Editing a nanobody against a NifU domain protein

Our target is the NIF system FeS cluster assembly NifU N-terminal domain-containing protein from Rhabditida.

Target sequence: MAFRLVPSTVRALSCPKVPLVTSTAKYHEKVIDHYENPRNVGALDKNDPNVGTGIVGAPACGDVMKLQIKVDENGKIVDAKFKTFGCGSAIASSSLATEWIRGKTIEYAGSIKNDQIAKELCLPPVKLHCSMLAQDAIEAALKDYKKKQGTKETAAGGESN

Starting nanobody, numbered sequentially rather than by an antibody scheme: QVQLVESGGGLVQAGGSLRLSCAASGFTADHYQIWWYRQAPGKEREWVAAIDSKYGHKWYADSVKGRFTISRDNAKNTVYLQMNSLKPEDTAVYYCNVFIMTPEGTEYHYWGQGTQVTVSA

This is the structural model for those sequences.
């Protein structure tokens, strides 16, 4: 077999090529657990002003995450939900991320980095890009929430001066 | 061994309908995901729709939302893409893709051979 990798990269966007061949990632038991028993699968009302929604992904890489948080008046994440389409590491990363941030402050959620997720799940190096989506999803959800709060305060007359 | 076979493509006039099938065989995983992609000549491959086998949630690209419906027949390991109100810009080779994880934690990705859809004006 002389074929190692003859990529047809011209059709891939900015992501690695979508291969026609079998990928053999082997996962730690924590990934298997989060894949088979994901925490917080579901959705929140994206129109709720207290819900931040992050949708991130690279369809050319086969991963798309939606992560949502509901935040109370004290900045505490009282609910977190996700729906992820992708490989096992993407599903496990979003599952773990929602488990970590639920019950915590938005400041804590904003401090979570992909390398913490990758380390906890013992992800192989080739899967680090998949765990970055969970960090990006949290950041996008927080950004959406903060935008809604800023607009809400401005529209309601920012008397907080 | 795992096989994915797309079928149901063909030639149809604009405004018409087709139903594509993706028949998956050779695995026993309970939790997998099926993605539909399409590729027109000279264009990059783009995703169209996805379905999760376990939780049933579905996702559609904006360009097809409201016109295409993805569904699954649990008994046959077959996923369908119902394509209504077809437009000439829907002309492409349509591919399905599956992600499977074994109980041992080994992940596999498989692509089908594709089925041609041609929508004439």
């Amino acid at each position: 077999m002389a074929f190692r990798l003859v990529p047809s990269t011209v059709r891939a966007l900015s992501c690695p090529k979508v291969p026609l061949v079998t990928s053999t990632a082997k996962y730690h038991e924590k990934v298997i657990d989060h894949y088979e028993n994901p925490r917080n699968v579901g959705a929140l009302d994206k129109n709720d002003p207290n819900v931040g929604t992050g949708i991130v992904g690279a369809p050319a890489c086969g991963d798309v995450m939606k992560l949502q948080i509901k935040v109370d008046e004290n900045g505490k994440i009282v609910d977190a939900k996700f729906k992820t389409f992708g490989c096992g590491s993407a599903i496990a990363s979003s599952s773990l991320a929602t488990e970590w941030i639920r019950g915590k402050t938005i400041e804590y959620a904003g401090s979570i980095k992909n390398d913490q997720i990758a380390k906890e799940l013992c992800l192989p190096p080739v899967k680090l890009h998949c765990s970055m989506l969970a960090q990006d999803a949290i950041e996008a959800a927080l950004k959406d929430y903060k935008k809604k709060q800023g607009t809400k305060e401005t529209a309601a007359g920012g008397e907080s001066n | 061994q795992v096989q994915l076979v797309e079928s149901g493509g063909g030639l149809v006039q604009a405004g018409g309908s087709l139903r594509l099938s993706c028949a998956a065989s050779g695995f026993t995983a309970d939790h997998y995901q099926i993605w539909w992609y399409r590729q027109a000549p000279g264009k990059e491959r783009e995703w169209v729709a996805a379905i999760d086998s376990k939780y049933g949630h579905k996702w559609y690209a904006d360009s097809v939302k409201g016109r295409f419906t993805i569904s699954r027949d649990n008994a046959k390991n077959t996923v369908y893409l119902q394509m209504n109100s077809l437009k000439p810009e829907d002309t492409a080779v349509y591919y399905c893709n599956v992600f499977i994880m074994t109980p041992e934690g080994t992940e596999y990705h498989y692509w089908g051979q594709g089925t041609q859809v041609t929508v004439s004006a």

Every structure and every verdict on binding here comes from computation, and none from experiment.

Trial 1. We begin with I51L in the binder's CDR2, and predicted affinity decreases. Isoleucine and leucine both just graze the target's F85. Elsewhere the variant even adds contacts, with binder F99 against target C87 and a backbone hydrogen bond from binder E107 to target T24. The contacts do not explain the loss, and the starting design remains our template.

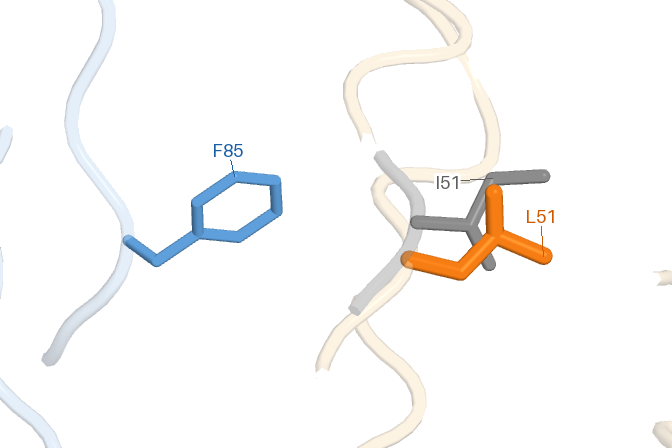
The I51L edit beside target F85, with the old side chain in gray, the new one in orange and the target in blue. In every panel, a dashed line is a polar contact in that particular model; the text goes by what most predictions agree on, which may be fewer bonds.

Trial 2. The edit E107Y, in CDR3, brings a large predicted loss. The glutamate forms a salt bridge with target K127, hydrogen bonds to Y27 and the backbone of G88, and rests against Y27 and C87. With tyrosine there, the binder cannot be placed reliably. A bulky neutral ring probably cannot replace a carboxylate that both pairs with a positive charge and accepts hydrogen bonds.

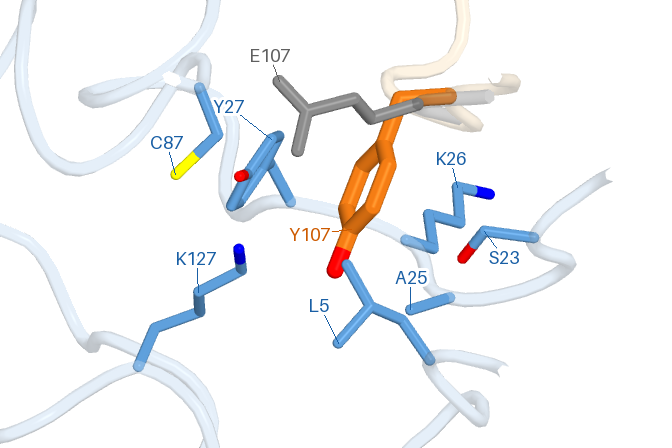
The E107Y edit among target residues including Y27, C87 and K127.

Trial 3. Back in CDR2, D52L is predicted to diminish binding. The aspartate only brushes target F85, whereas leucine packs against that ring, and the binder shifts. Leucine beside phenylalanine is sensible chemistry, but the new contact may not repay the movement or the removal of a polar group from the loop. We keep the aspartate.

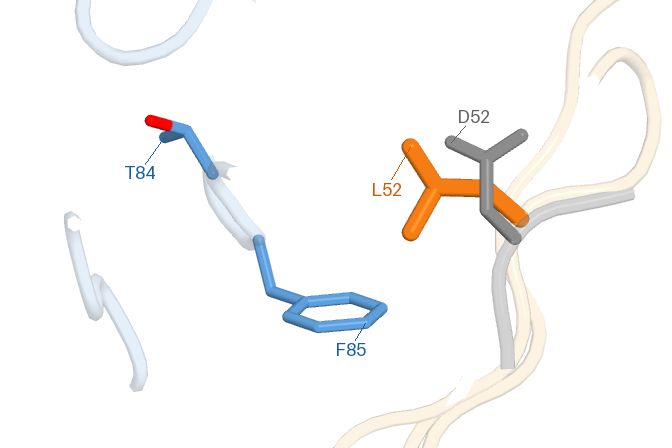
The D52L edit next to target T84 and F85.

Trial 4. Now we combine A50W in CDR2 with E104W and G105E in CDR3, and the result is far inferior by the score. In the template, the small A50 sits against target F85, E104 lightly touches target K26 and I32, and G105 shares a backbone hydrogen bond with target Y27. The variant has no dependable pose. Each edit enlarges a side chain, so crowding is plausible, but we cannot blame any one of them.

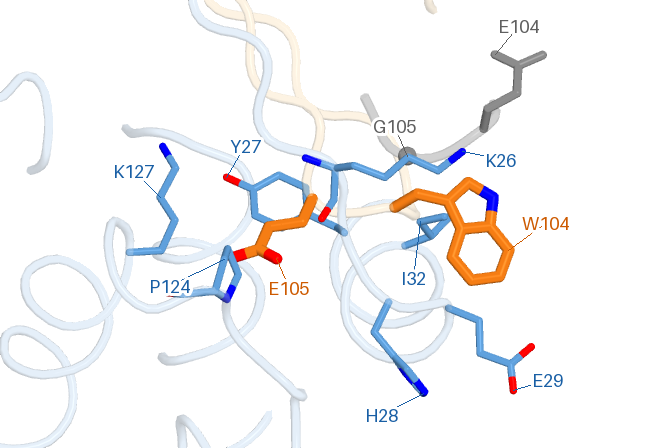
G105E and E104W near target K26, Y27 and I32, with the variant laid onto the template's pose.

Trial 5. With E104N, G105A and Y110W, all in CDR3, predicted affinity decreases sharply. Of the residues replaced, E104 is peripheral, Y110 has no consistent target contact, and G105 makes the backbone bond to target Y27. The modelled complex is too uncertain to give us new contacts. The glycine is a reasonable suspect, though these edits are not tested separately here.

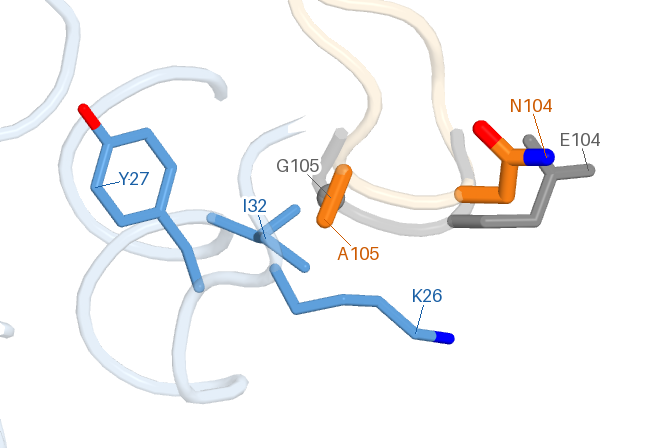
G105A and E104N alongside target K26, Y27 and I32.

Trial 6. Moving to CDR1, Y32R is predicted to boost binding. Tyrosine hardly reaches target Y35, and the same is true of arginine. The differences appear elsewhere as the pose shifts: the binder's framework residue Y37 meets target G62 and hydrogen bonds to its backbone, while binder F99 settles against target C87. The benefit therefore seems indirect, perhaps arising from how the nanobody sits. Y32R joins the template.

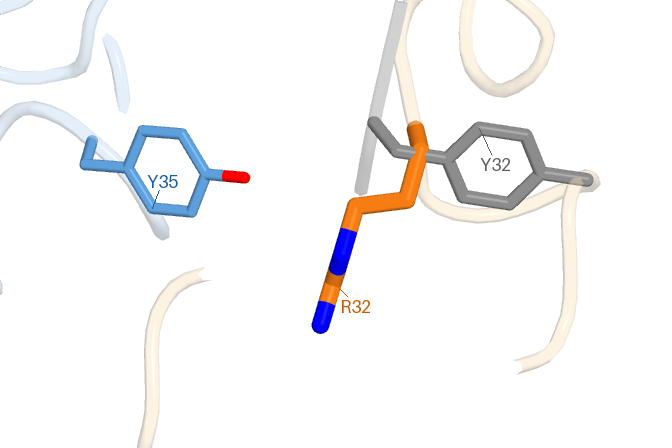
The Y32R edit shown with target Y35.

Trial 7. Next is Y108H in CDR3, which is inferior by the score. Tyrosine lies against target V21 and T24, but histidine finds no lasting contact. The binder moves, losing the contacts of its Y37 with target G62 and a hydrogen bond from its E104 backbone to target K26. A smaller, more polar ring probably covers this patch less well, and we retain the tyrosine.

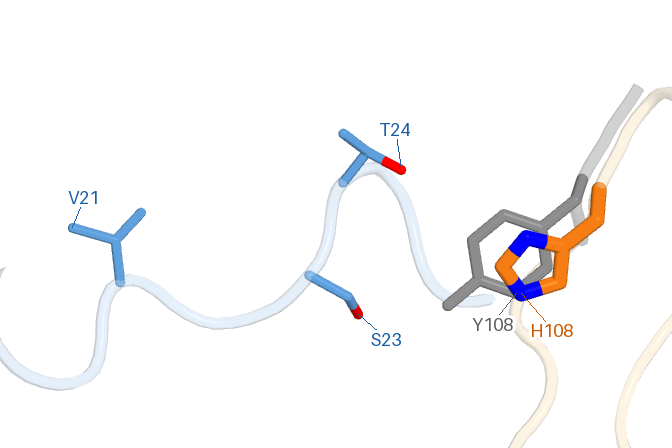
The Y108H edit with target V21, S23 and T24.

Trial 8. We try G105V alone in CDR3, and the predicted loss is large. With glycine, the loop pairs its backbone with that of target Y27; with valine, no trustworthy pose emerges. Because this is a single edit, we can attribute the loss to position 105. Glycine permits close approach and backbone angles that valine resists, and either property could matter.

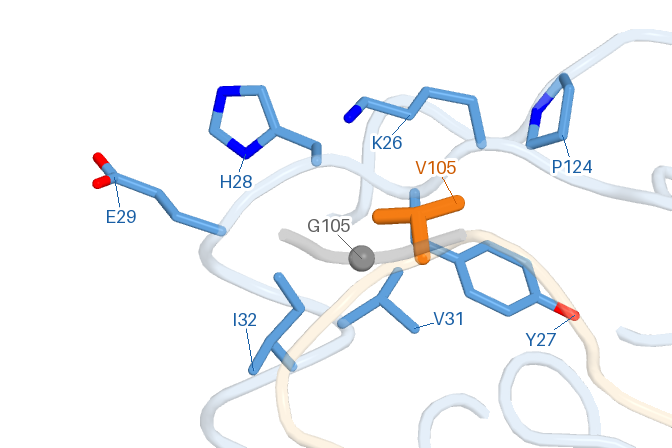
G105V near target K26, Y27, H28 and I32, with the variant superimposed on the template's pose.

Trial 9. At the same position, G105F is predicted to diminish binding greatly. The binder's placement is again uncertain, so we cannot tell whether the backbone bond to target Y27 survives. Phenylalanine lacks valine's branching next to the backbone and offers more surface, yet it also fails. That suggests the trouble goes beyond one side chain's shape.

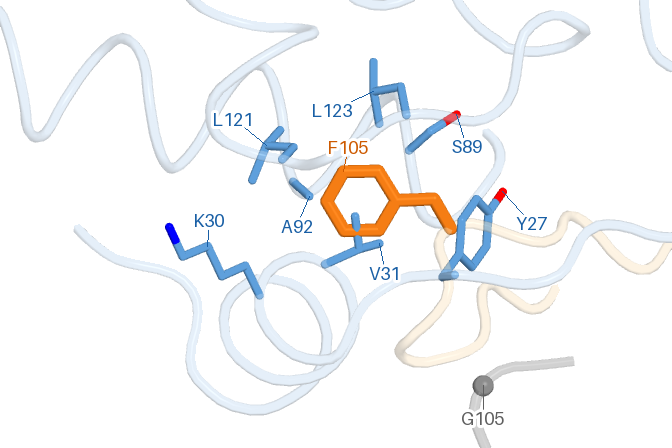
G105F amid target Y27, V31, L121 and L123, with the variant laid onto the template's pose.

Trial 10. One step along CDR3, T106Q gives a predicted gain. Threonine only skims target A25 and K26. Glutamine packs against K26 and hydrogen bonds to target S23 and the backbone of A25. The pose adjusts, and binder E107 adds hydrogen bonds with target T24, although binder Y37 leaves target G62 and binder E104 loses its bond to target K26. The longer polar side chain plausibly reaches partners that threonine cannot, and we carry T106Q forward.

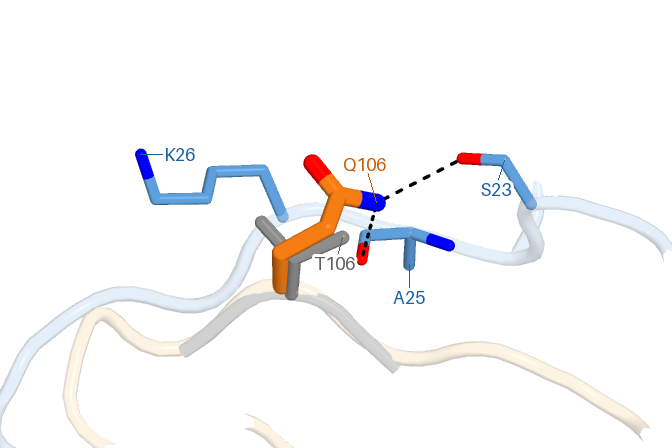
The T106Q edit beside target S23, A25 and K26.

Trial 11. Here K54R and H57Y in CDR2 come with F99L in CDR3, and predicted affinity increases. Arginine preserves lysine's hydrogen bond to the backbone of target E36. Tyrosine keeps histidine's packing against target K83 and F85, extends it to V41 and T84, and hydrogen bonds to the T84 backbone. Leucine still touches target C87 but gives up phenylalanine's contact with G86. Meanwhile, binder Y37 regains its bond to target G62, binder Q106 loses its bonds to target S23 and A25, and binder E107 loses its side-chain bond to target T24. Tyrosine's greater reach is an attractive explanation, but the credit belongs to the group, and all three edits enter the template.

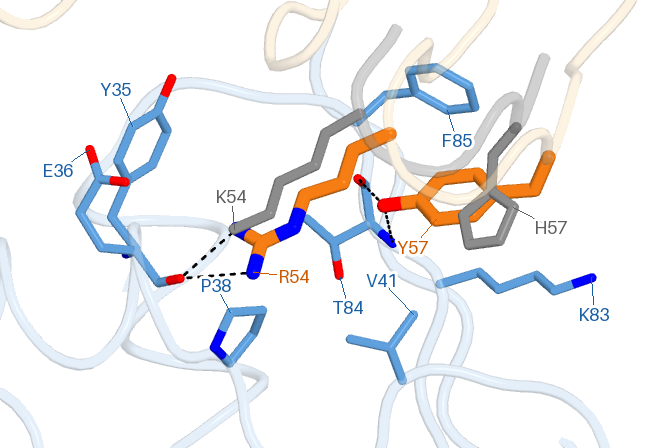
H57Y and K54R with target residues including E36, V41, K83, T84 and F85.

Trial 12. Returning to CDR3, we find E107R far inferior by the score. The template's glutamate still pairs with target K127 and hydrogen bonds to Y27 and the G88 backbone, while the arginine variant yields no reliable complex. Arginine would bring a positive charge toward a lysine, and hydrogen bond donors to a site suited to acceptors. Together with E107Y, this suggests a need for the carboxylate.

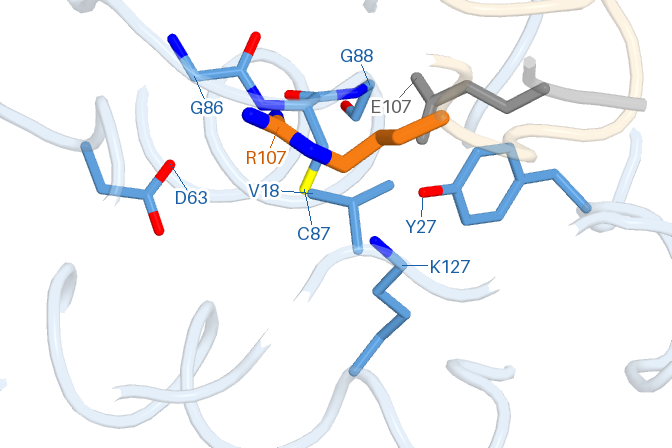
E107R near target Y27, C87, G88 and K127, with the variant placed on the template's pose.

Trial 13. The CDR2 edit Y57A produces a large predicted loss. Alanine retains contact with target F85 but reaches none of V41, K83 and T84, and the hydrogen bond to T84 disappears. As the binder shifts, its W35 and Y37 lose their bonds to target G62, and its W59 parts from target I55. The tyrosine appears to steady the wider interface, although a comparison with alanine cannot tell us how much it adds over histidine.

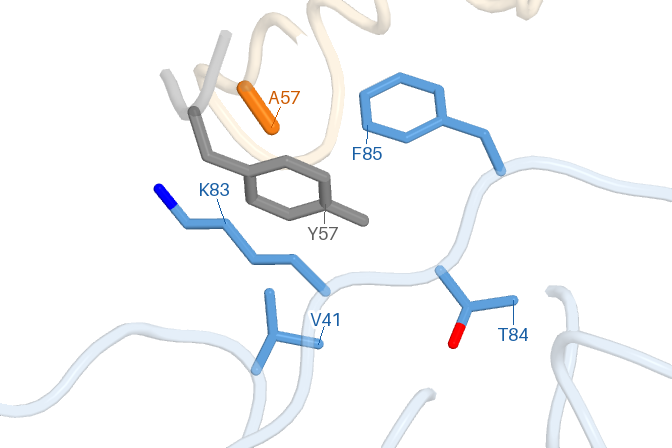
The Y57A edit facing target V41, K83, T84 and F85.

Trial 14. With Y108W in CDR3, predicted affinity is essentially unchanged. Tyrosine now rests on target V21, and tryptophan spreads across V21, T22 and S23. Binder W47 gains contact with target D63, while binder W59 loses target I55. Recalling the histidine result, we can infer that a large aromatic ring suits this position, with no evident reward for going beyond tyrosine. The template keeps Y108.

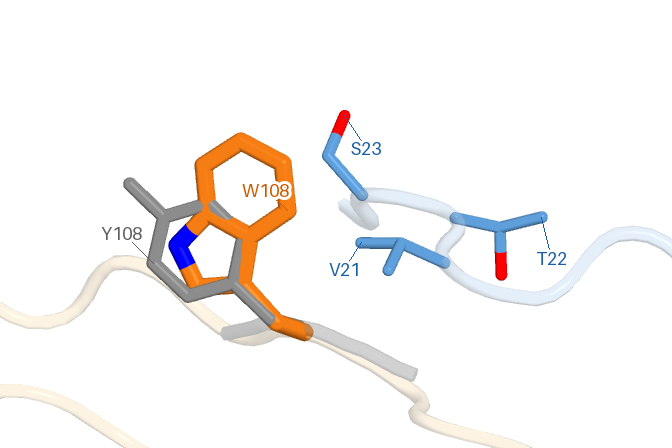
Y108W beside target V21, T22 and S23, with the old binder laid onto the new pose.

Trial 15. Also in CDR3, Q106K comes out about level by the score. In this template glutamine only grazes target K26. Lysine packs against it, but binder Y37 loses its hydrogen bond to target G62. These changes may offset each other, and the position seems to tolerate either long polar side chain. Glutamine stays.

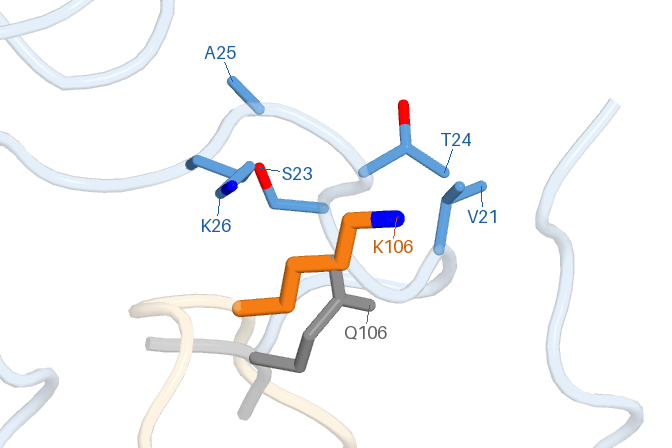
The Q106K edit along target V21, S23, T24, A25 and K26.

Trial 16. We make G105L in CDR3, and predicted affinity decreases steeply. Leucine lies against target H28 and V31, but glycine's backbone bond to target Y27 is gone. In the shifted pose, binder W35 and Y37 lose their hydrogen bonds to target G62, and W35 also leaves target G86. Making room for a side chain here seems to displace the binder, an interpretation that also fits the valine and phenylalanine results.

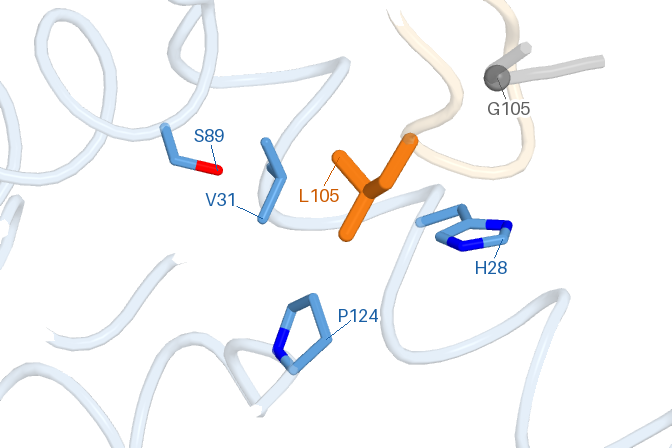
G105L with target H28, V31, S89 and P124, with the old binder superimposed on the new pose.

Trial 17. In CDR1, R32I leaves predicted binding about the same. Arginine's faint contact with target Y35 gives way to no regular contact for isoleucine. Binder H31 and W111 gain hydrogen bonds through their backbones to target Y35 and L20, respectively, and binder Y108 meets target S23, but binder Y37 loses its bond to target G62. Since isoleucine does about as well, the earlier gain may owe more to removing tyrosine than to adding arginine. The template retains R32.

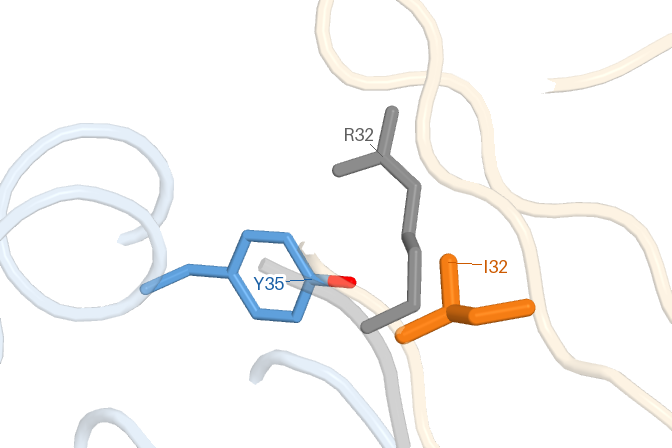
The R32I edit shown with target Y35.

The best design overall is the template from trial 11, carrying Y32R, K54R, H57Y, F99L and T106Q. It is far superior to the start by the score, and its interface is predicted with confidence.

Final sequence: QVQLVESGGGLVQAGGSLRLSCAASGFTADHRQIWWYRQAPGKEREWVAAIDSRYGYKWYADSVKGRFTISRDNAKNTVYLQMNSLKPEDTAVYYCNVLIMTPEGQEYHYWGQGTQVTVSA

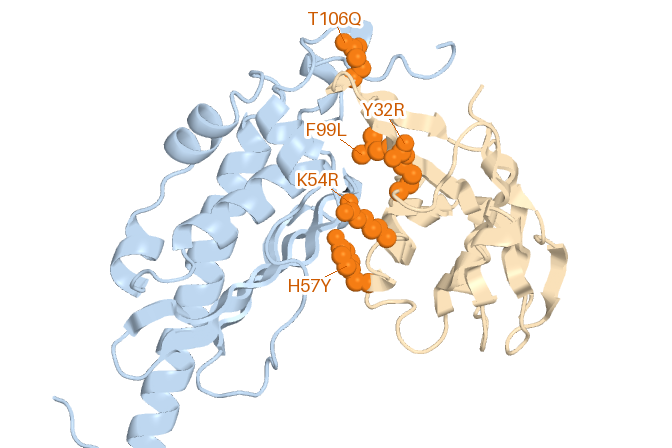
The whole final complex, with the target in pale blue, the binder in pale orange and the side chains that differ from the start as orange spheres.

So what does this target want from a binder? In CDR3, the predictions favor glutamate at 107, to pair with target K127 and hydrogen bond to Y27 and G88, and glycine at 105, to let the backbone meet target Y27. In CDR2, they favor tyrosine at 57, spanning target V41 and the strand from K83 to F85. Binder Q33, W35, A50, D52 and W59 complete the modelled packing around target F85, though most of these are not tested individually.

There is more freedom at the edges, where the predictions accept tyrosine or tryptophan at binder position 108, glutamine or lysine at 106, and arginine or isoleucine at 32. They argue most strongly against adding bulk at 105, replacing the acid at 107 or trimming 57 to alanine, and they also disfavor histidine at 108 and leucine at 51 or 52. Extra hydrophobic contact alone does not ensure a predicted gain, so weigh each new contact against what the rest of the interface gives up.